The target is an SseB protein N-terminal domain-containing protein from Actinomycetes, and the sequence used here may be just one domain of it.

Target sequence: MSYSLGFYRFLDGEPAKPDMDVVRAVLSPCDAAPEKAAEDDTEFWIRAADGSEAEVFVFDSGIGVERPQAGDVWKIIIDLADRLGAGIVIPDGTLLCREDMRGHLPEGLEIDAVFVPEITLEVFERVAGPFSPPLT

The site centres on strands bearing the target's Tyr8, Phe57, Phe59 and Val89. Around this largely hydrophobic surface lie acidic side chains, a loop containing Pro91, and a loop and helix running from Pro106 to Asp112.

The binder is a 90-residue minibinder that meets the site mainly with its first and fourth helices.

Starting sequence: MSEEERFEAKKKLLNMMLSGGLAKNVRIMIRIGGYKTEEEFEKDPAYQKAVDIKDEYFKRFENGEITFAEAHQGFNERMDELVEEYEKEQ

Folding the sequences together gives this model.
Amino acid sequence: MSYSLGFYRFLDGEPAKPDMDVVRAVLSPCDAAPEKAAEDDTEFWIRAADGSEAEVFVFDSGIGVERPQAGDVWKIIIDLADRLGAGIVIPDGTLLCREDMRGHLPEGLEIDAVFVPEITLEVFERVAGPFSPPLT
Amino acid sequence: MSEEERFEAKKKLLNMMLSGGLAKNVRIMIRIGGYKTEEEFEKDPAYQKAVDIKDEYFKRFENGEITFAEAHQGFNERMDELVEEYEKEQ
């Protein structure tokens, strides 16, 4: 069973393109398949020091994270979301996002949003609850 | 916020996620099939199959037949199956 997450940042109710300088800064150092990233900067196959891996896909509207393995790669993934200022969509439709996203969400999403000062792995696990995959 | 506004926002969010998943799986199948462009791949029956999967799960969510989680997970499972089948056929 594959697991996937979406990271989205909103400005005035609309999805914003991810800051590619941040994407490259976080992902390029751990890119296990740099030939793919060098071609179009829209895909990264990342590997953490403990060998855990994930695939990251970049779109105009946000980021998809696919098949994150249990392990240190989760630190990289969550750091990416936090540094982008992006909300993480939990599989039940809950949006975990930073406080500075307040007021920028599409109308209706604030009811199911969880606002935190910083997106951390601990916060993600707590908010996702039964919808969290094995992180370690 | 009204329940209607909340549900419309969830539909928009799901559509964003499924559209991203569609785009990802299309990119993967373009590579498997050896196509040079997305325009060329759009003539492959697998393209319409992928679009139909997205439309099916979005419609089922829109109609209240499945939850957000069920739509997202079901879509991902069906896309994985399509891509796996596509790879075997090449």

Every structure and binding effect described here comes from computation, not measurement. Substitutions are always in the binder, and each mutant is built on and compared with the reference, the best design so far. Initially that is the starting sequence.

What does Leu13→Phe do? In the first helix, Leu13 rests against the target's Val89 and Leu109.

Result: The substitution is predicted to be strongly deleterious. Phenylalanine touches the same residues, but nearby Ala9 and Lys10 of the binder lose packing against target Leu109 and Asp112, respectively. The ring may be too bulky for the helix to sit closely.

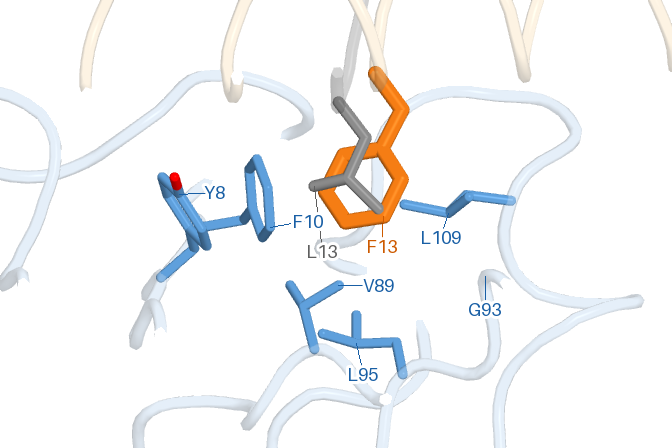
Leu13→Phe near target Val89 and Leu109, with the old side chain gray, the new one orange and target residues blue. Here and below, any dashes link polar atoms that lie close in one sampled model; only those that persist from model to model count as bonds in the text.

How do Ala9→Tyr, Phe68→His and Ala69→Val fare together? Ala9 touches target Gly108 and Leu109. In the fourth helix, Phe68 covers target Val89 and the Pro91 loop, while Ala69 makes a backbone hydrogen bond to Pro91.

Result: This mutant is predicted to be strongly deleterious. Val69 adds packing, but Tyr9 loses target Leu109, and His68 leaves target Val89 while hydrogen-bonding to the loop backbone. Lost hydrophobic contact is a plausible cause, though no single substitution can be blamed.

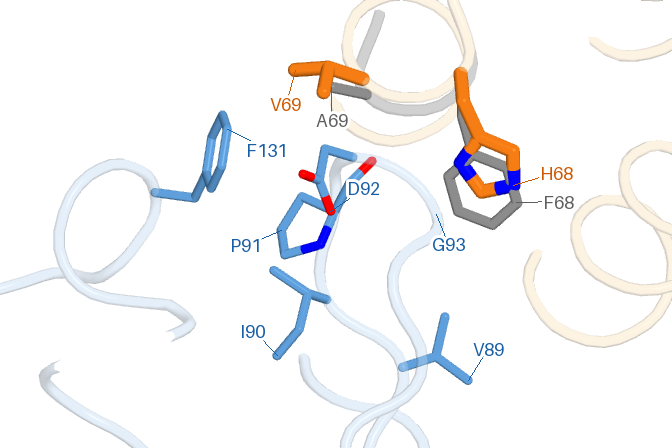
Phe68→His and Ala69→Val with target Val89, Pro91 and Phe131.

What about Arg31→His, His72→Val and Gln73→Val? Arg31, in the first helix, forms a salt bridge with target Glu43. In the fourth, His72 hydrogen-bonds to target Ser4 and Gln73 grazes target Met1.

Result: The combination is predicted to be deleterious. His31 and Val73 find no lasting partner, and Val72 only brushes target Pro91. Losing both polar interactions may explain the cost, even though binder Arg27 takes up the pairing with Glu43.

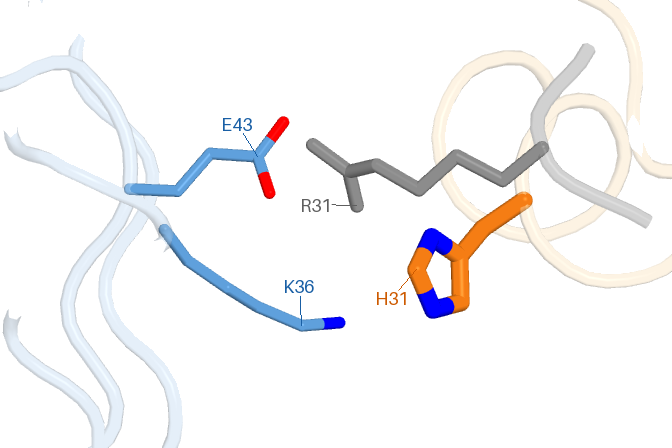
Arg31→His beside target Lys36 and Glu43.

How does Arg31→Lys compare? The arginine pairs with target Glu43 but also lies near the target's positively charged Lys36.

Result: A neutral effect is predicted, and the reference stays. Lysine keeps the salt bridge without the close approach to Lys36, suggesting that either positive side chain can serve here.

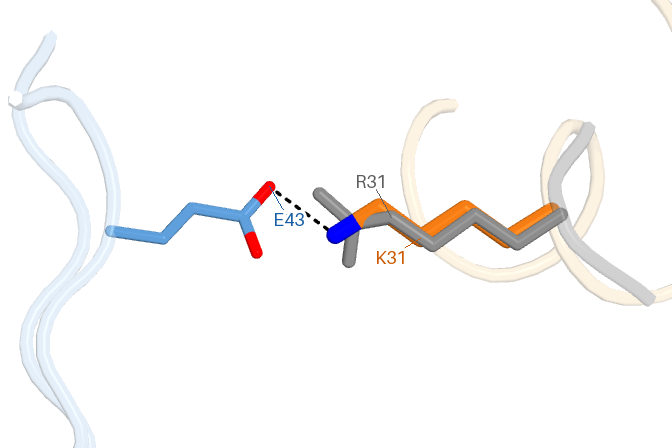
Arg31→Lys with target Glu43.

What happens with Lys10→Leu and Leu13→Tyr? Lys10, in the first helix, forms a salt bridge with target Asp112 and hydrogen-bonds to the backbone of target Gly93. Leu13 meets target Val89 and Leu109.

Result: The pair is predicted to be strongly deleterious. Leu10 can make neither polar interaction. Tyr13 keeps the old partners, but binder Phe68 loses target Val89. As with phenylalanine, a ring at position 13 may crowd its surroundings.

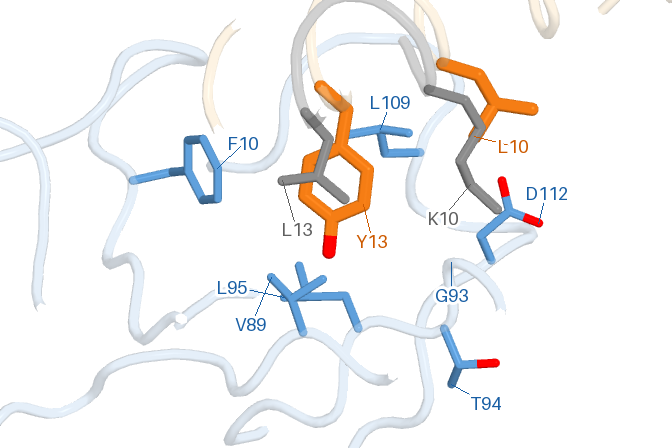
Leu13→Tyr and Lys10→Leu among target Val89, Gly93, Leu109 and Asp112.

Where do Met17→Trp, Arg27→Asp and Gln73→Asp lead? From the first helix, Met17 lies on target Gly6, Tyr8 and Val89, while Arg27 touches target Phe59 and hydrogen-bonds to the backbone of target Thr42 and Val58. Gln73 scarcely reaches the target.

Result: Together they are predicted to be deleterious. Trp17 retains only Val89, Asp27 loses the backbone bonds, and binder His72 releases target Ser4. Aspartate is short and cannot donate hydrogen bonds as arginine does, which probably contributes.

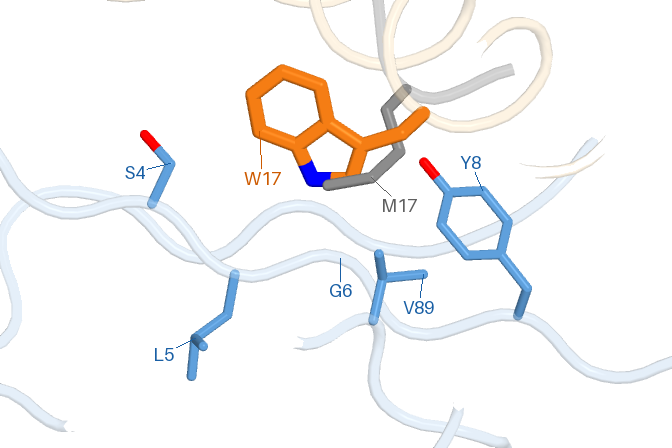
Met17→Trp with target Gly6, Tyr8 and Val89.

Does Met1→Tyr matter? The binder's first residue sits in a loop against target Glu107, Gly108 and Ile111.

Result: It is predicted to be neutral and is not kept. Tyrosine touches the same residues, so the end of the chain seems to have room for a ring without profiting from it.

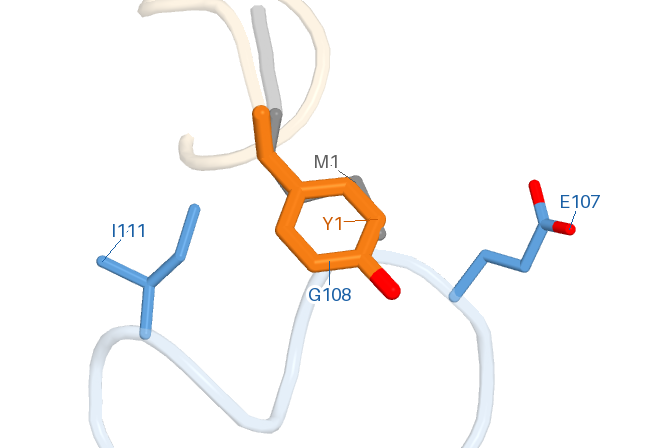
Met1→Tyr beside target Glu107, Gly108 and Ile111.

What does the charge reversal Lys24→Glu do? Lys24, in the first helix, lies across target Phe57 and Phe59 and pairs with target Glu66, close to target Arg67.

Result: The reversal is predicted to be neutral, and Lys24 stays. Glutamate loses the salt bridge but still contacts both rings, and it exchanges one like-charged neighbour, Arg67, for another, Glu66. Packing may count for more than charge here.

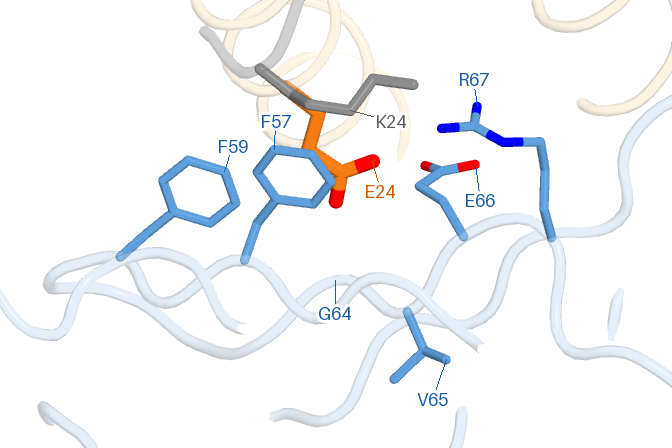
Lys24→Glu with target Phe57, Phe59, Glu66 and Arg67.

And Met16→Pro? Within the first helix, Met16 nestles against target Tyr8, Phe10 and Pro15.

Result: Proline is predicted to be deleterious here. It no longer reaches Phe10, and binder Asp80 loses its salt bridge to target Arg67. Lacking a backbone amide hydrogen, proline probably also strains the helix.

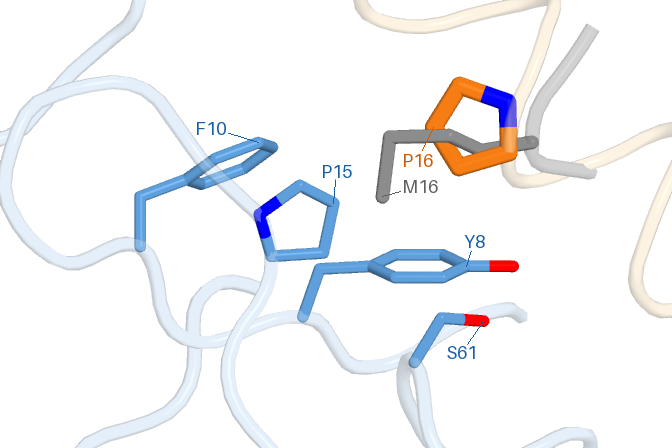
Met16→Pro near target Tyr8, Phe10 and Pro15.

How does the binder take Arg6→Gln, Lys10→Arg and Arg31→Tyr? All are in the first helix, where Arg6 and Lys10 form salt bridges with target Asp112, and Arg31 with target Glu43.

Result: The prediction is a deleterious effect. Gln6 offers Asp112 a hydrogen bond in place of a charge pair, Arg10 keeps its bridge, and Tyr31 makes no stable contact. Reduced charge pairing may be responsible, although binder Arg27 again picks up Glu43.

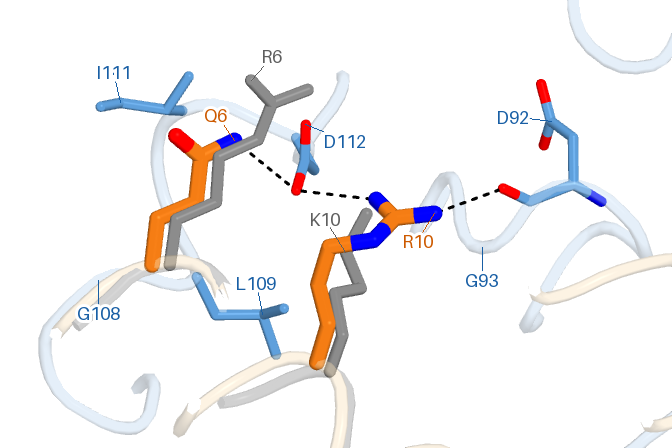
Lys10→Arg and Arg6→Gln with target Asp92, Gly93, Ile111 and Asp112.

What follows from Met1→Gln and Glu5→Lys? Met1 touches target Glu107, Gly108 and Ile111, and Glu5, early in the first helix, sits near the similarly charged Glu107.

Result: This mutant is predicted to be beneficial and becomes the reference. Gln1 lets go of the target, while Lys5 lies against Glu107 and forms a salt bridge with it. Relief of repulsion is the likeliest explanation, though the two substitutions are not tested separately.

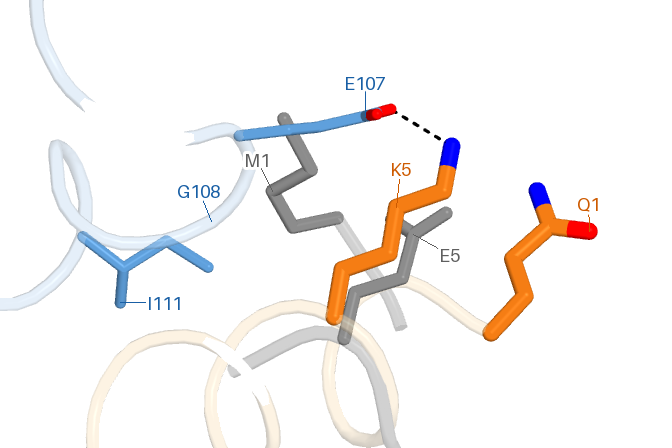
Glu5→Lys and Met1→Gln beside target Glu107, Gly108 and Ile111.

What do Ala9→Tyr, Leu13→Met and Arg27→Tyr do to this reference? Ala9 touches target Gly108 and Leu109, and Leu13 target Val89. Arg27 bonds to the target backbone at Thr42 and Val58 and pairs with target Glu43.

Result: They are predicted to be strongly deleterious. Met13 keeps Val89, but Tyr27 swaps its polar bonds for packing, Tyr9 loses Leu109, and binder Lys12 parts from target Gly13 and Glu14. Both mutants containing Tyr9 fare very poorly, hinting that space there is limited.

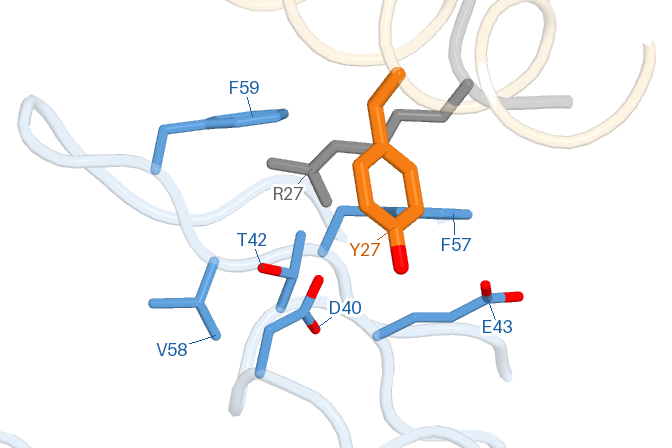
Arg27→Tyr with target Thr42, Glu43, Phe57 and Val58.

What is the effect of Ala69→Leu alone? Ala69 hydrogen-bonds to target Pro91, backbone to backbone.

Result: The substitution is predicted to be neutral, leaving the reference unchanged. Leucine settles against target Pro91 and Phe131, but the backbone bond goes, as does the bridge from binder Asp80 to target Arg67. Gains and losses may cancel.

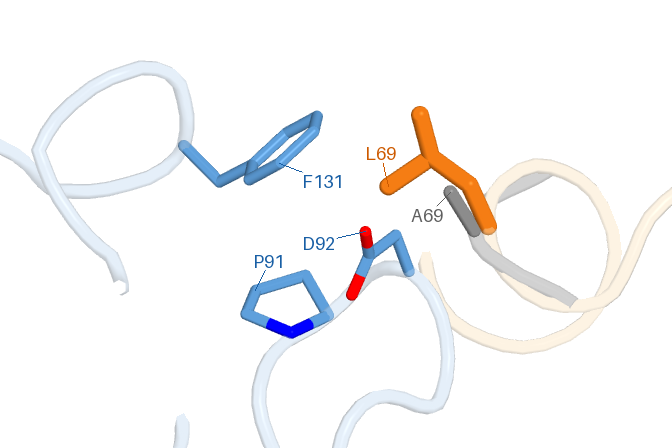
Ala69→Leu near target Pro91, Asp92 and Phe131.

How about Lys5→Val with Glu77→Gln? Lys5 pairs with target Glu107, while Glu77, in the fourth helix, just skims target Met1.

Result: The pair is predicted to be neutral and is not carried forward. Val5 still touches Glu107 without a salt bridge, and Gln77 has no consistent contact. The earlier gain may therefore owe more to removing Glu5 than to adding a positive charge.

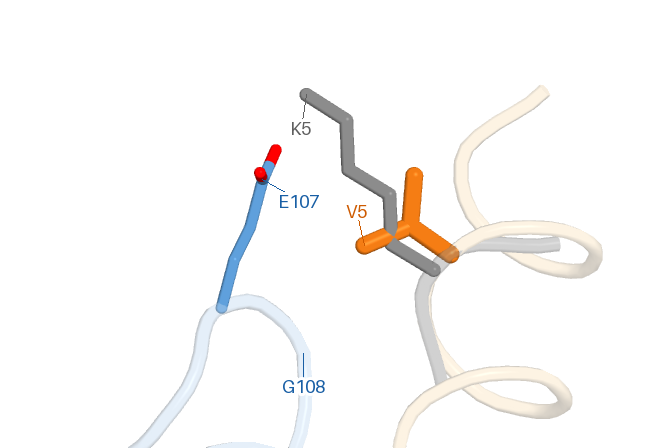
Lys5→Val with target Glu107 and Gly108.

What comes of Gly20→Asp? Gly20, in the first helix, makes only glancing contact with target Phe59.

Result: Aspartate is predicted to be beneficial, and this mutant is the new reference. Asp20 hydrogen-bonds to target Tyr8 and Ser61 and leans on Phe59. A carboxylate suits those hydroxyl groups, and the gain apparently outweighs the loss of hydrogen bonds from binder His72 and Asn76 to target Ser4.

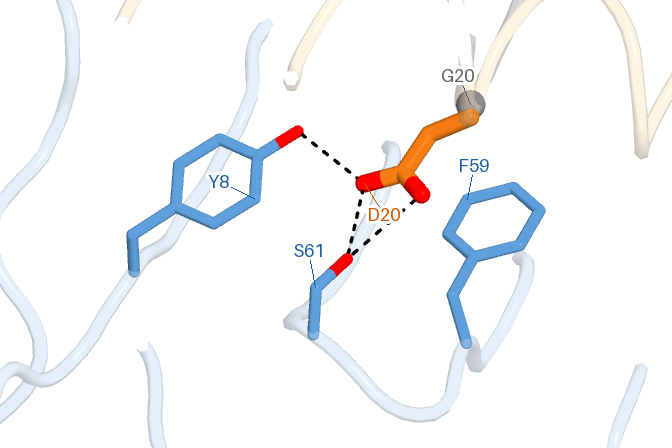
Gly20→Asp among target Tyr8, Phe59 and Ser61.

How do Ala23→Phe, Arg31→Pro and Phe68→Met combine? Ala23, in the first helix, touches target Phe59, Arg31 pairs with target Glu43, and Phe68 covers target Val89, Asp92 and Gly93.

Result: A strongly deleterious effect is predicted. Phe23 gains no new partner, Pro31 loses the salt bridge, and Met68 holds only Gly93. Thinner hydrophobic packing and a proline in the helix could both contribute.

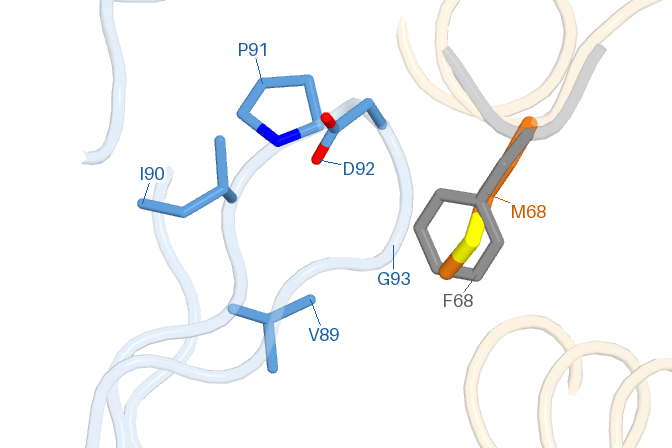
Phe68→Met with target Val89, Asp92 and Gly93.

What does Arg31→Lys do in the current reference? Arg31 still pairs with target Glu43.

Result: Once again it is predicted to be neutral, and arginine stays. Lysine preserves the salt bridge, which seems sufficient even though binder Arg27 loses its hydrogen bond to the backbone of target Thr42.

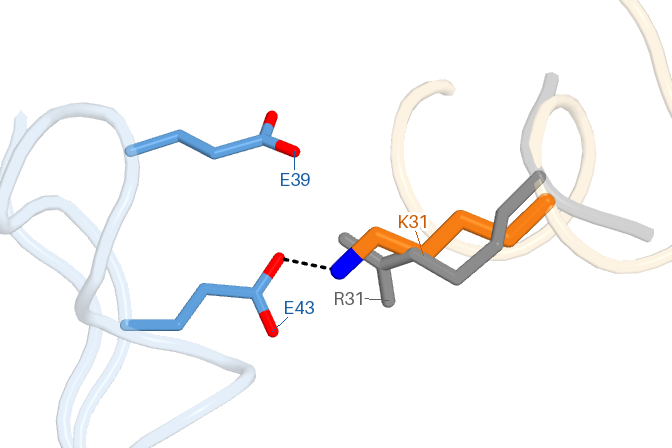
Arg31→Lys beside target Glu39 and Glu43.

What happens with Gln1→Pro, Met16→Ile and Ala69→Leu? Gln1 has no lasting target contact, Met16 sits against target Tyr8, Phe10 and Pro15, and Ala69 touches target Pro91 and bonds to its backbone.

Result: The trio is predicted to be beneficial and is carried forward. Pro1 meets target Gly108 and Ile111, Ile16 keeps methionine's partners, and Leu69 gives up the backbone bond while reaching target Phe131. Added hydrophobic contact may explain the gain. Leu69 alone is neutral in an earlier reference, so the other substitutions or the combination probably matter.

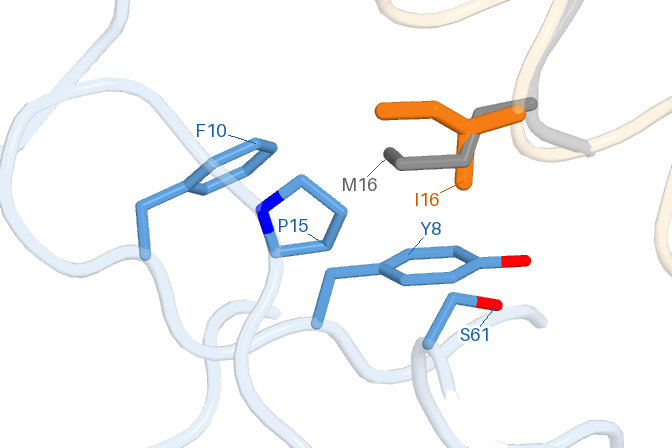
Met16→Ile with target Tyr8, Phe10 and Pro15.

That mutant is the best design overall. It differs from the start by Met1→Pro, Glu5→Lys, Met16→Ile, Gly20→Asp and Ala69→Leu, is predicted to be far better, and has a confidently modelled interface.

Final sequence: PSEEKRFEAKKKLLNIMLSDGLAKNVRIMIRIGGYKTEEEFEKDPAYQKAVDIKDEYFKRFENGEITFLEAHQGFNERMDELVEEYEKEQ

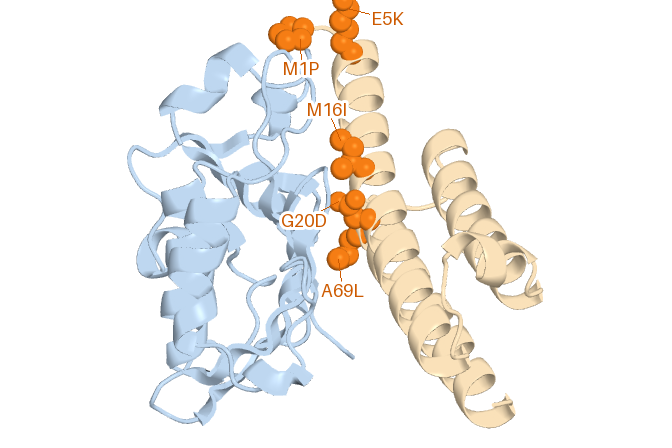
The final complex, with the target pale blue, the binder pale orange and side chains that differ from the start as orange spheres.

So what does this target want from a binder? The predictions favor a hydrophobic centre of closely fitted side chains: binder Leu13, Met17 and Phe68 around target Val89, isoleucine or methionine at 16 against target Tyr8, Phe10 and Pro15, and a small Ala9 against target Gly108 and Leu109. The clearest single gain is Asp20, which accepts hydrogen bonds from target Tyr8 and Ser61.

Around that centre, they favor positive side chains facing the target's acids: binder Arg6 and Lys10 at Asp112, and arginine or lysine at binder position 31 opposite Glu43. Binder Arg27 adds hydrogen bonding to the target backbone. Position 5 accepts lysine or valine, while positions 1, 24 and 69 also tolerate some variety.

The predictions argue against an aromatic ring at binder position 13 and proline within the first helix. With less certainty, because the evidence comes from combined substitutions, they also discourage bulk at 9, replacing Phe68, stripping the positive charges from 6, 10, 27 or 31, and placing an acidic side chain next to the target's Glu107.